# Exploring a nanobody interface with a SelT/SelW/SelH family protein

The target is a SelT/SelW/SelH family protein, or possibly one domain of it, from an unclassified Psychrilyobacter. The site spans two largely helical stretches: T21 to D33, which ends in a loop, and T68 to D81.

Target sequence: MKPVLSIEFCISCGYEKRALTLMETFVRLYKNDVSSFNLIPSSGGAFEIKFEDLLIFSKRSEDRFPITEELLRTLDEKIRDKK

Starting nanobody: EVQLVESGGGLVQAGGSLRLSCAASGFTVSDNMMYWYRQAPGKEREWVAAISSEGDTAYADSVKGRFTISRDNSKNTVYLQMNSLKPEDTAVYYCNVKLRISRGYYEDYWGQGTQVTVSS

A model of the two together, with the target as the first chain:
Amino acid sequence: MKPVLSIEFCISCGYEKRALTLMETFVRLYKNDVSSFNLIPSSGGAFEIKFEDLLIFSKRSEDRFPITEELLRTLDEKIRDKK
Amino acid sequence: EVQLVESGGGLVQAGGSLRLSCAASGFTVSDNMMYWYRQAPGKEREWVAAISSEGDTAYADSVKGRFTISRDNSKNTVYLQMNSLKPEDTAVYYCNVKLRISRGYYEDYWGQGTQVTVSS
Repeated sequence: MKPVLSIEFCISCGYEKRALTLMETFVRLYKNDVSSFNLIPSSGGAFEIKFEDLLIFSKRSEDRFPITEELLRTLDEKIRDKK
Repeated sequence: EVQLVESGGGLVQAGGSLRLSCAASGFTVSDNMMYWYRQAPGKEREWVAAISSEGDTAYADSVKGRFTISRDNSKNTVYLQMNSLKPEDTAVYYCNVKLRISRGYYEDYWGQGTQVTVSS
């Protein structure tokens, strides 16, 4: 079964545009490698990226938003490792 | 030996076009995600575009709609078509691949870059 890729984002913080923009990139690049793309409304300043059960980026931990290419490079490895 | 050789850079007027090439050897372009990056003087290297092993593409917001990444698998070559060029596109452009050396172990390879200069 192909993996799930999700973005959990703080809805009250107004992060929906950031989440949608990032998800567009994920869909374009990984549509044949991923079983579902989930946008998960949340709170508390969240902007958390998961590949299956693996947290690959956490705004809570890093106190910053992710840089798109760091996610692409990490996801490329995780996807290739599942194959 | 893994090599990436960029070419096609040059001086061009704003609004003009250039096509960059990245000739690859030592690995198969279509088996890997290929990237274009650029670095302007005094700035950090920034991502420009990517093309997946299946041919799907993505772009940085600053170049979306103006740049197109593509490839020719028979020539093992990746391209960057740059249209509607602006002075802020001035940079050295690099092609990049991350290759799997062994299970769980990856290494980046970079070309030497090709200079693009856009005059106003």

All structures and outcomes here are computed, and none has been tested experimentally. Residues are numbered sequentially along each chain, without an antibody numbering scheme. Each step mutates the parent, the best nanobody so far, and is compared with it.

## Step 1

What do D56→Y and Y106→Q do? In CDR2, D56 salt-bridges target K31 and touches R28 and L29. In CDR3, Y106 lies against target E77, R80 and D81.

Result: The variant is predicted to bind worse. Y56 hydrogen-bonds to target N32 but cannot form the salt bridge, and Q106 reaches only E77. Either loss could be responsible.

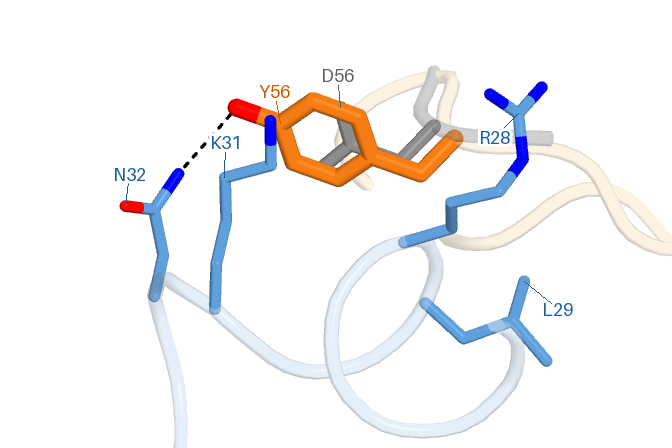
D56→Y beside target R28, L29, K31 and N32, with the old side chain gray, the new one orange and the target blue. Dashes in these pictures mark polar contacts in a single prediction; some don't hold up in repeat predictions, and the text doesn't count them.

## Step 2

How about S52→N with K98→P? S52 in CDR2 grazes target L29. K98 in CDR3 salt-bridges target E77 but sits near positive R73.

Result: The pair is predicted to bind better and joins the parent. N52 hydrogen-bonds to the L29 backbone, while P98 keeps a backbone bond to target R80. The new bond, relief from charge repulsion, or both may help.

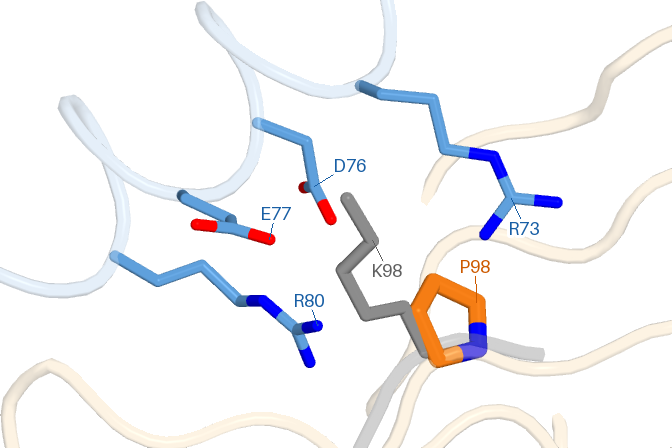
K98→P with target R73, D76, E77 and R80.

## Step 3

What follows from P98→Y, where proline offers only that backbone bond to target R80?

Result: Predicted binding is far better, and Y98 is carried forward. It rests against target R73 and E77 and hydrogen-bonds to E77, while binder M33 settles against target L29 and Y30. The ring probably covers this charged helix face without adding repulsion.

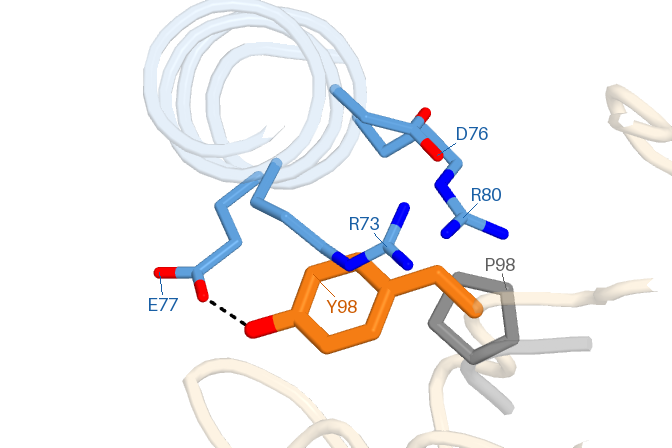
P98→Y with target R73, D76, E77 and R80.

## Step 4

What about G104→D and Y106→N in CDR3? G104's backbone and Y106 both hydrogen-bond to target D81, and Y106 also covers E77 and R80.

Result: This design is predicted to bind far worse. D104 makes no lasting contact, and N106 only brushes E77. Losing the ring and bringing an acid toward D81 are both plausible costs.

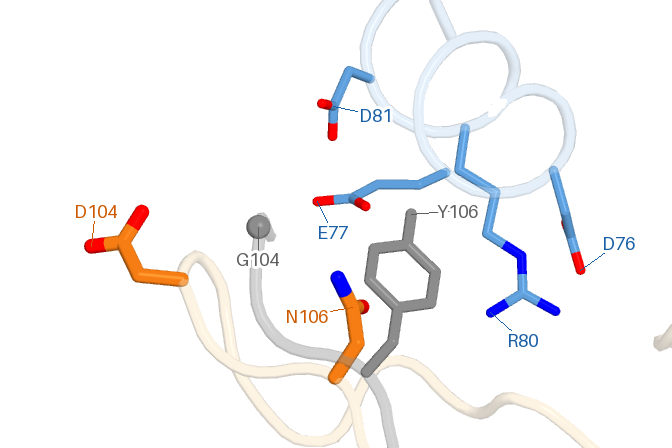
Y106→N and G104→D with target D76, E77, R80 and D81.

## Step 5

What happens with Y105→D and E107→P, at CDR3 positions lacking steady target contact?

Result: The variant is predicted to bind better and becomes the parent. Neither new residue holds the target. Binder Y35 and Y98 gain contact with target D76, while hydrogen bonds to R73 and E77 disappear. The contacts give no clear explanation, though proline may stiffen the loop.

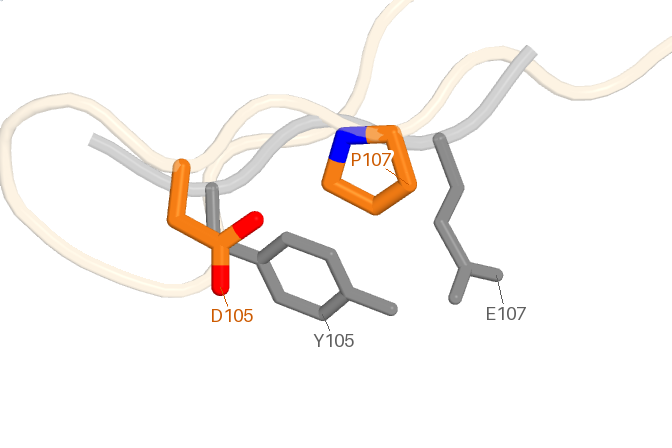
Y105→D and E107→P, with no target residue near enough to draw.

## Step 6

How do N52→G and R103→K fare? N52 hydrogen-bonds to the backbone of target L29, and R103 in CDR3 to that of target D81.

Result: Together they are predicted to bind far worse. G52 loses contact, and K103 touches D81 without the bond. These backbone bonds may anchor opposite ends of the site.

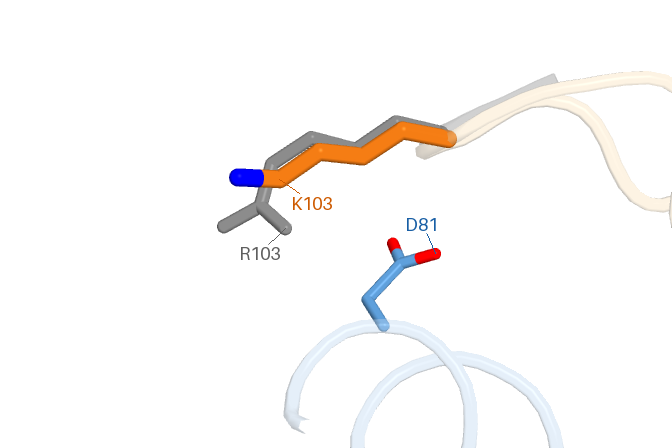
R103→K with target D81.

## Step 7

What comes of A58→S and Y106→S? A58 in CDR2 nestles against target T25, R28 and L29, while Y106 spans target E77, R80 and D81.

Result: Binding is predicted to be far worse. S58 keeps its neighbours and adds a hydrogen bond to T25, but S106 loses contact and binder R103 releases D81. The missing ring is the likelier cause, though it is not isolated.

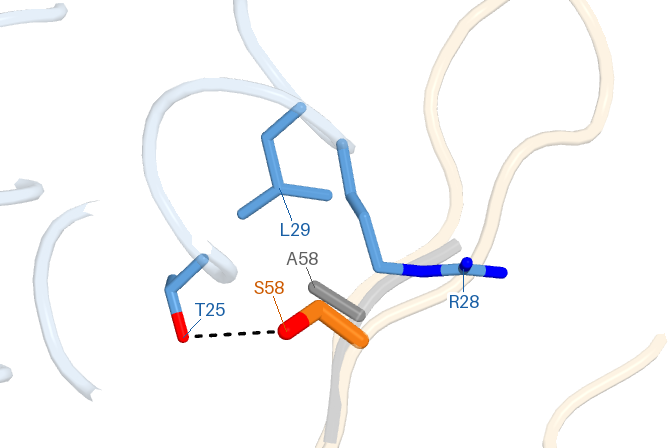
A58→S with target T25, R28 and L29.

## Step 8

What do E54→Y and R100→N bring? E54 in CDR2 lies near the like-charged target D33, and R100 in CDR3 salt-bridges target D81.

Result: The model predicts far worse binding. Y54 leans on target N32, and N100 touches R80 with no bridge to D81. Added bulk at 54 or lost charge at 100 may outweigh the removed repulsion.

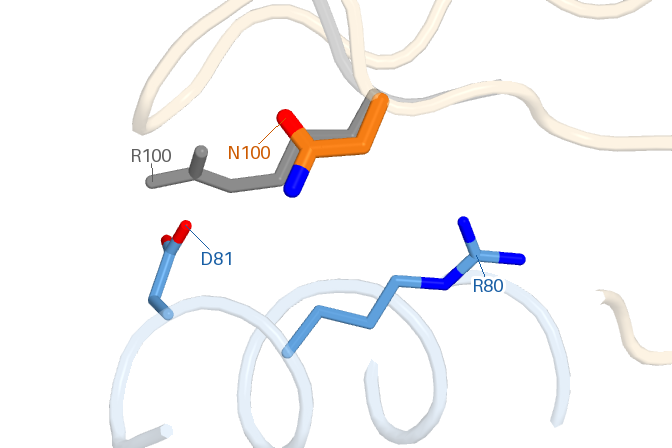
R100→N with target R80 and D81.

## Step 9

What about E54→A and R100→K, replacing the same neighbours of target D33 and D81?

Result: Predicted binding is about the same, and the parent stays. A54 skims target N32, while K100 skims R80 and D81. The salt bridge may be dispensable if a positive charge remains, or the mutations may offset each other.

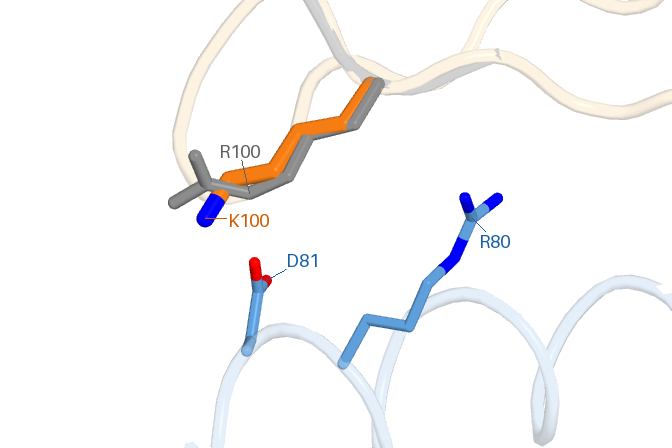
R100→K with target R80 and D81.

## Step 10

How does E54→T combine with Y98→W? E54 sits near target D33, and Y98 rests on target R73 and D76.

Result: The combination is predicted to bind far worse. T54 hardly reaches target N32. W98 keeps R73 but loses D76, as does binder Y35. The larger ring may fit poorly, although two residues change.

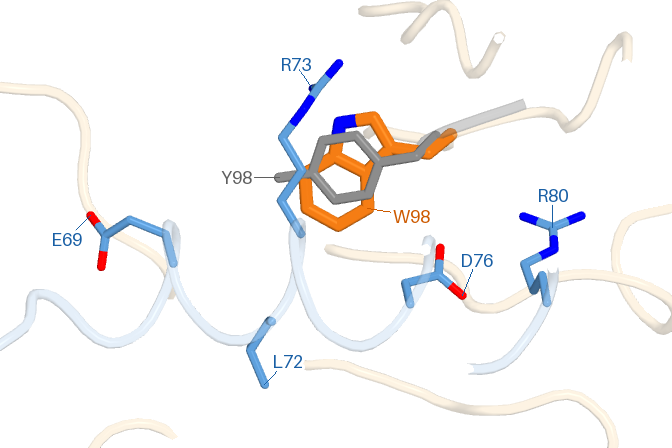
Y98→W with target E69, L72, R73, D76 and R80.

## Step 11

What does Y98→R do alone, replacing the ring against target R73 and D76?

Result: It is predicted to bind far worse. R98 salt-bridges target E77 but puts positive charge beside R73, as lysine did, and binder Y35 loses its bond to D76. Repulsion and lost packing probably outweigh the bridge.

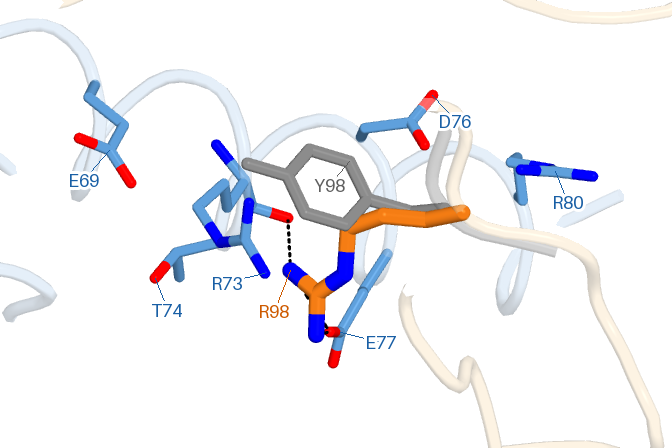
Y98→R with target R73, D76, E77 and R80 among its neighbours.

## Step 12

What is the effect of D56→L, where aspartate pairs with target K31?

Result: Far worse binding is predicted. Leucine touches K31 but cannot balance its charge, suggesting that the salt bridge matters more than nonpolar contact.

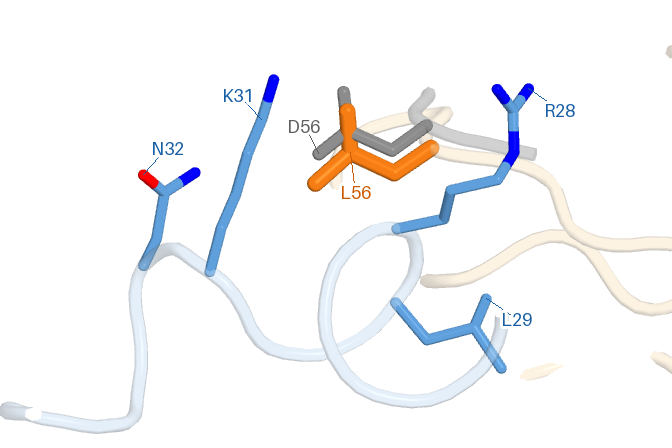
D56→L with target R28, L29, K31 and N32.

## Step 13

What about E54→T with G104→R? E54 neighbours target D33, and G104's backbone bonds to target D81.

Result: This pair is predicted to bind worse. T54 hydrogen-bonds to target N32, but R104 finds no partner and binder R103 loses D81. Since D104 also lost contact, the loop may need glycine's flexibility.

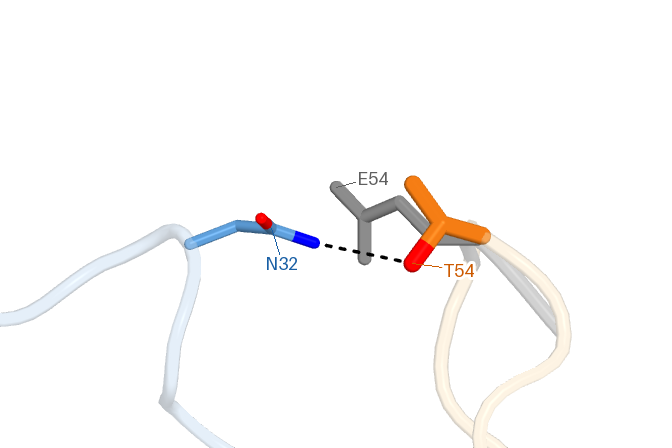
E54→T with target N32.

## Step 14

How does D56→Y fare by itself, replacing the salt-bridge partner of target K31?

Result: The mutant is predicted to bind far worse. Y56 lies against K31, while binder W47 and A58 lose target T25 and R28, respectively. As with leucine, bulk seems a poor substitute for charge.

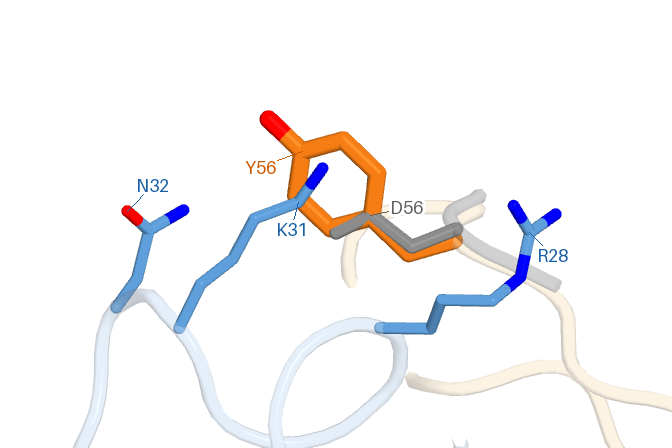
D56→Y with target R28, K31 and N32.

## Step 15

What follows from M33→D in CDR1, where methionine lies against target L29 and Y30?

Result: Predicted binding is far worse, and the model finds no reliable placement for the nanobody. A short, charged side chain probably suits this hydrophobic patch badly.

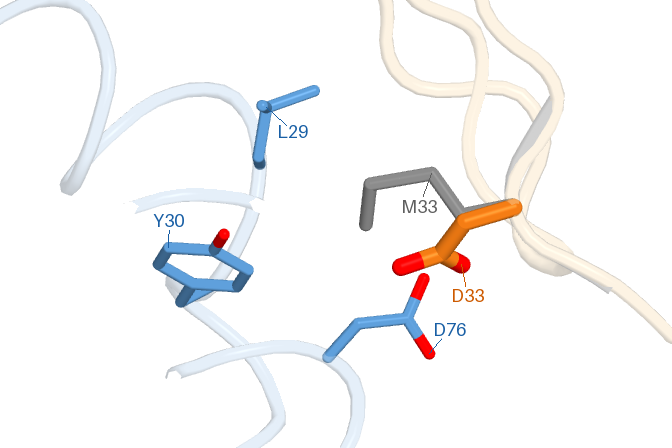
M33→D overlaid on the parent's pose, with target L29, Y30 and D76.

## Step 16

What do N32→S and N52→D do? Binder N32 in CDR1 hydrogen-bonds to target R80, and N52 to the backbone of target L29.

Result: The design is predicted to bind far worse, with an uncertain binding position. Serine may be too short, and aspartate lacks asparagine's hydrogen-bond donor, but their effects cannot be separated here.

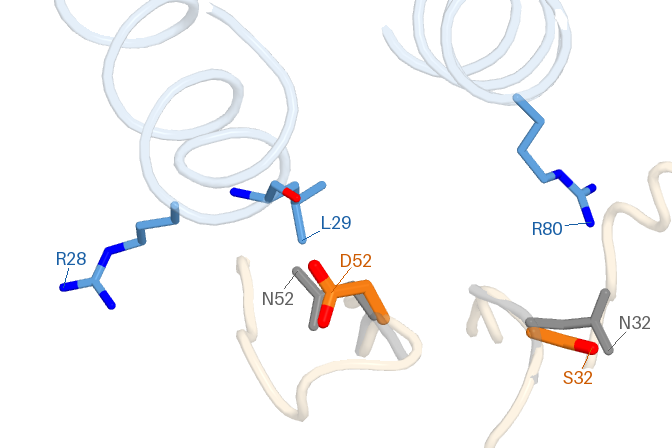
N52→D and N32→S overlaid on the parent's pose, with target R28, L29 and R80.

## Step 17

How about R103→Y and Y106→R? Both original residues touch and hydrogen-bond to target D81.

Result: The swap is predicted to bind far worse. Y103 has no stable contact, R106 only grazes target D76 and E77, and binder R100 and G104 lose D81. The placement of ring and charge apparently matters.

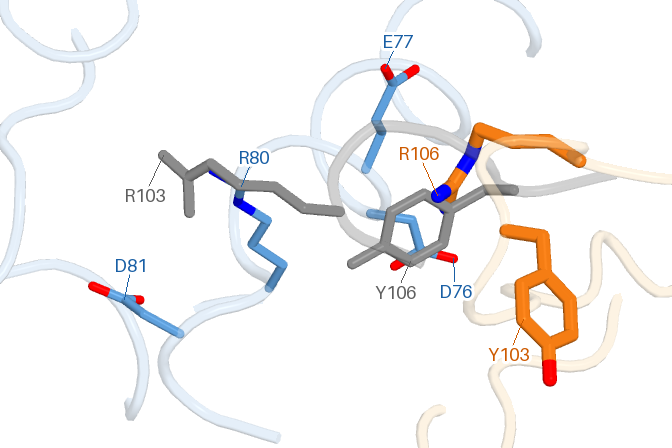
Y106→R and R103→Y with target D76, E77, R80 and D81.

## Step 18

What comes of N32→D with A58→W? Binder N32 bonds to target R80, and A58 sits against target T25, R28 and L29.

Result: The prediction is far worse binding, with no dependable model of the complex. Tryptophan may crowd the helix, although D32 could also contribute.

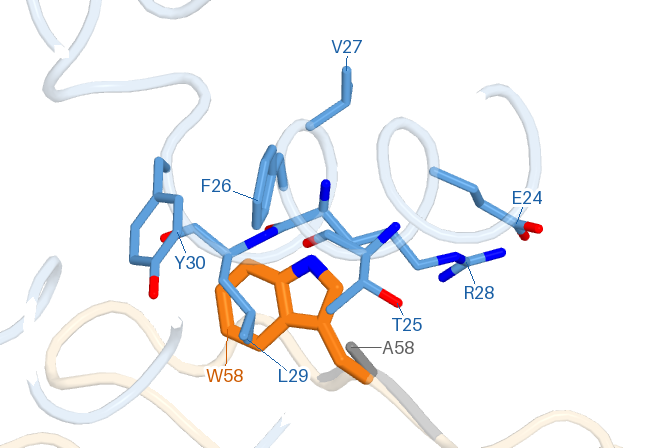
A58→W overlaid on the parent's pose, with target residues including T25, R28 and L29.

## Step 19

What does N32→S do alone, at the binder's CDR1 hydrogen bond to target R80?

Result: It is predicted to bind far worse. S32 makes no persistent contact, probably because it cannot reach R80. This mutation could explain much of the loss in step 16.

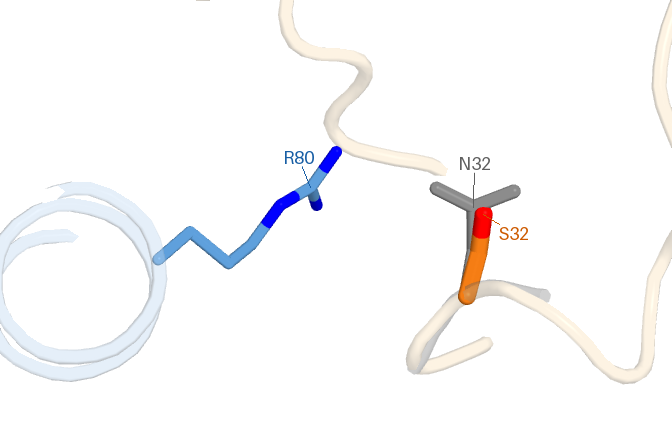
N32→S with target R80.

## What does this target want from a binder?

The best design comes from step 5 and carries S52→N, K98→Y, Y105→D and E107→P. It is predicted to bind far better than the start, with a confidently modelled interface.

Final nanobody: EVQLVESGGGLVQAGGSLRLSCAASGFTVSDNMMYWYRQAPGKEREWVAAINSEGDTAYADSVKGRFTISRDNSKNTVYLQMNSLKPEDTAVYYCNVYLRISRGDYPDYWGQGTQVTVSS

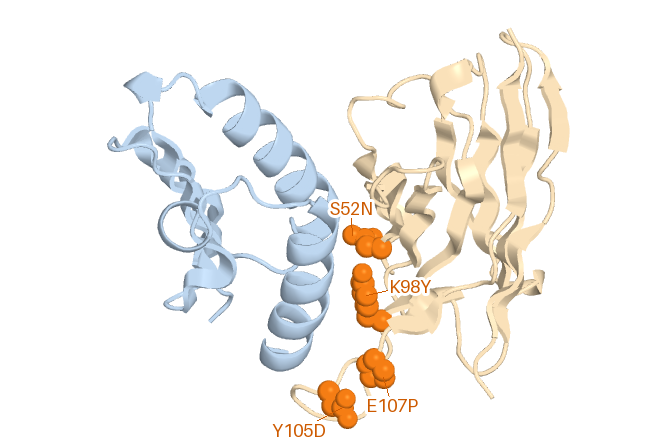
The final complex, with the target pale blue, the binder pale orange and the side chains that differ from the start as orange spheres.

Single mutations give the clearest evidence. The predictions favor neutral, aromatic Y98 against target R73 and D76, acidic D56 opposite target K31, hydrophobic M33 on target L29 and Y30, and the amide of binder N32 reaching target R80.

Paired mutations more tentatively favor N52 bonding to the target's L29 backbone and a small residue at binder position 58. Around target D81, they favor positive R100 and R103, flexible G104 and aromatic Y106. D105 and P107 appear to help indirectly as a pair. Framework residues Y37, R45, W47 and K64 also meet the target, but go untested.

The predictions argue against positive charge at binder position 98, an acid at 33, serine at 32, uncharged bulk at 56 and, less directly, removing the ring at 106. A new hydrogen bond or salt bridge does not by itself ensure better predicted binding.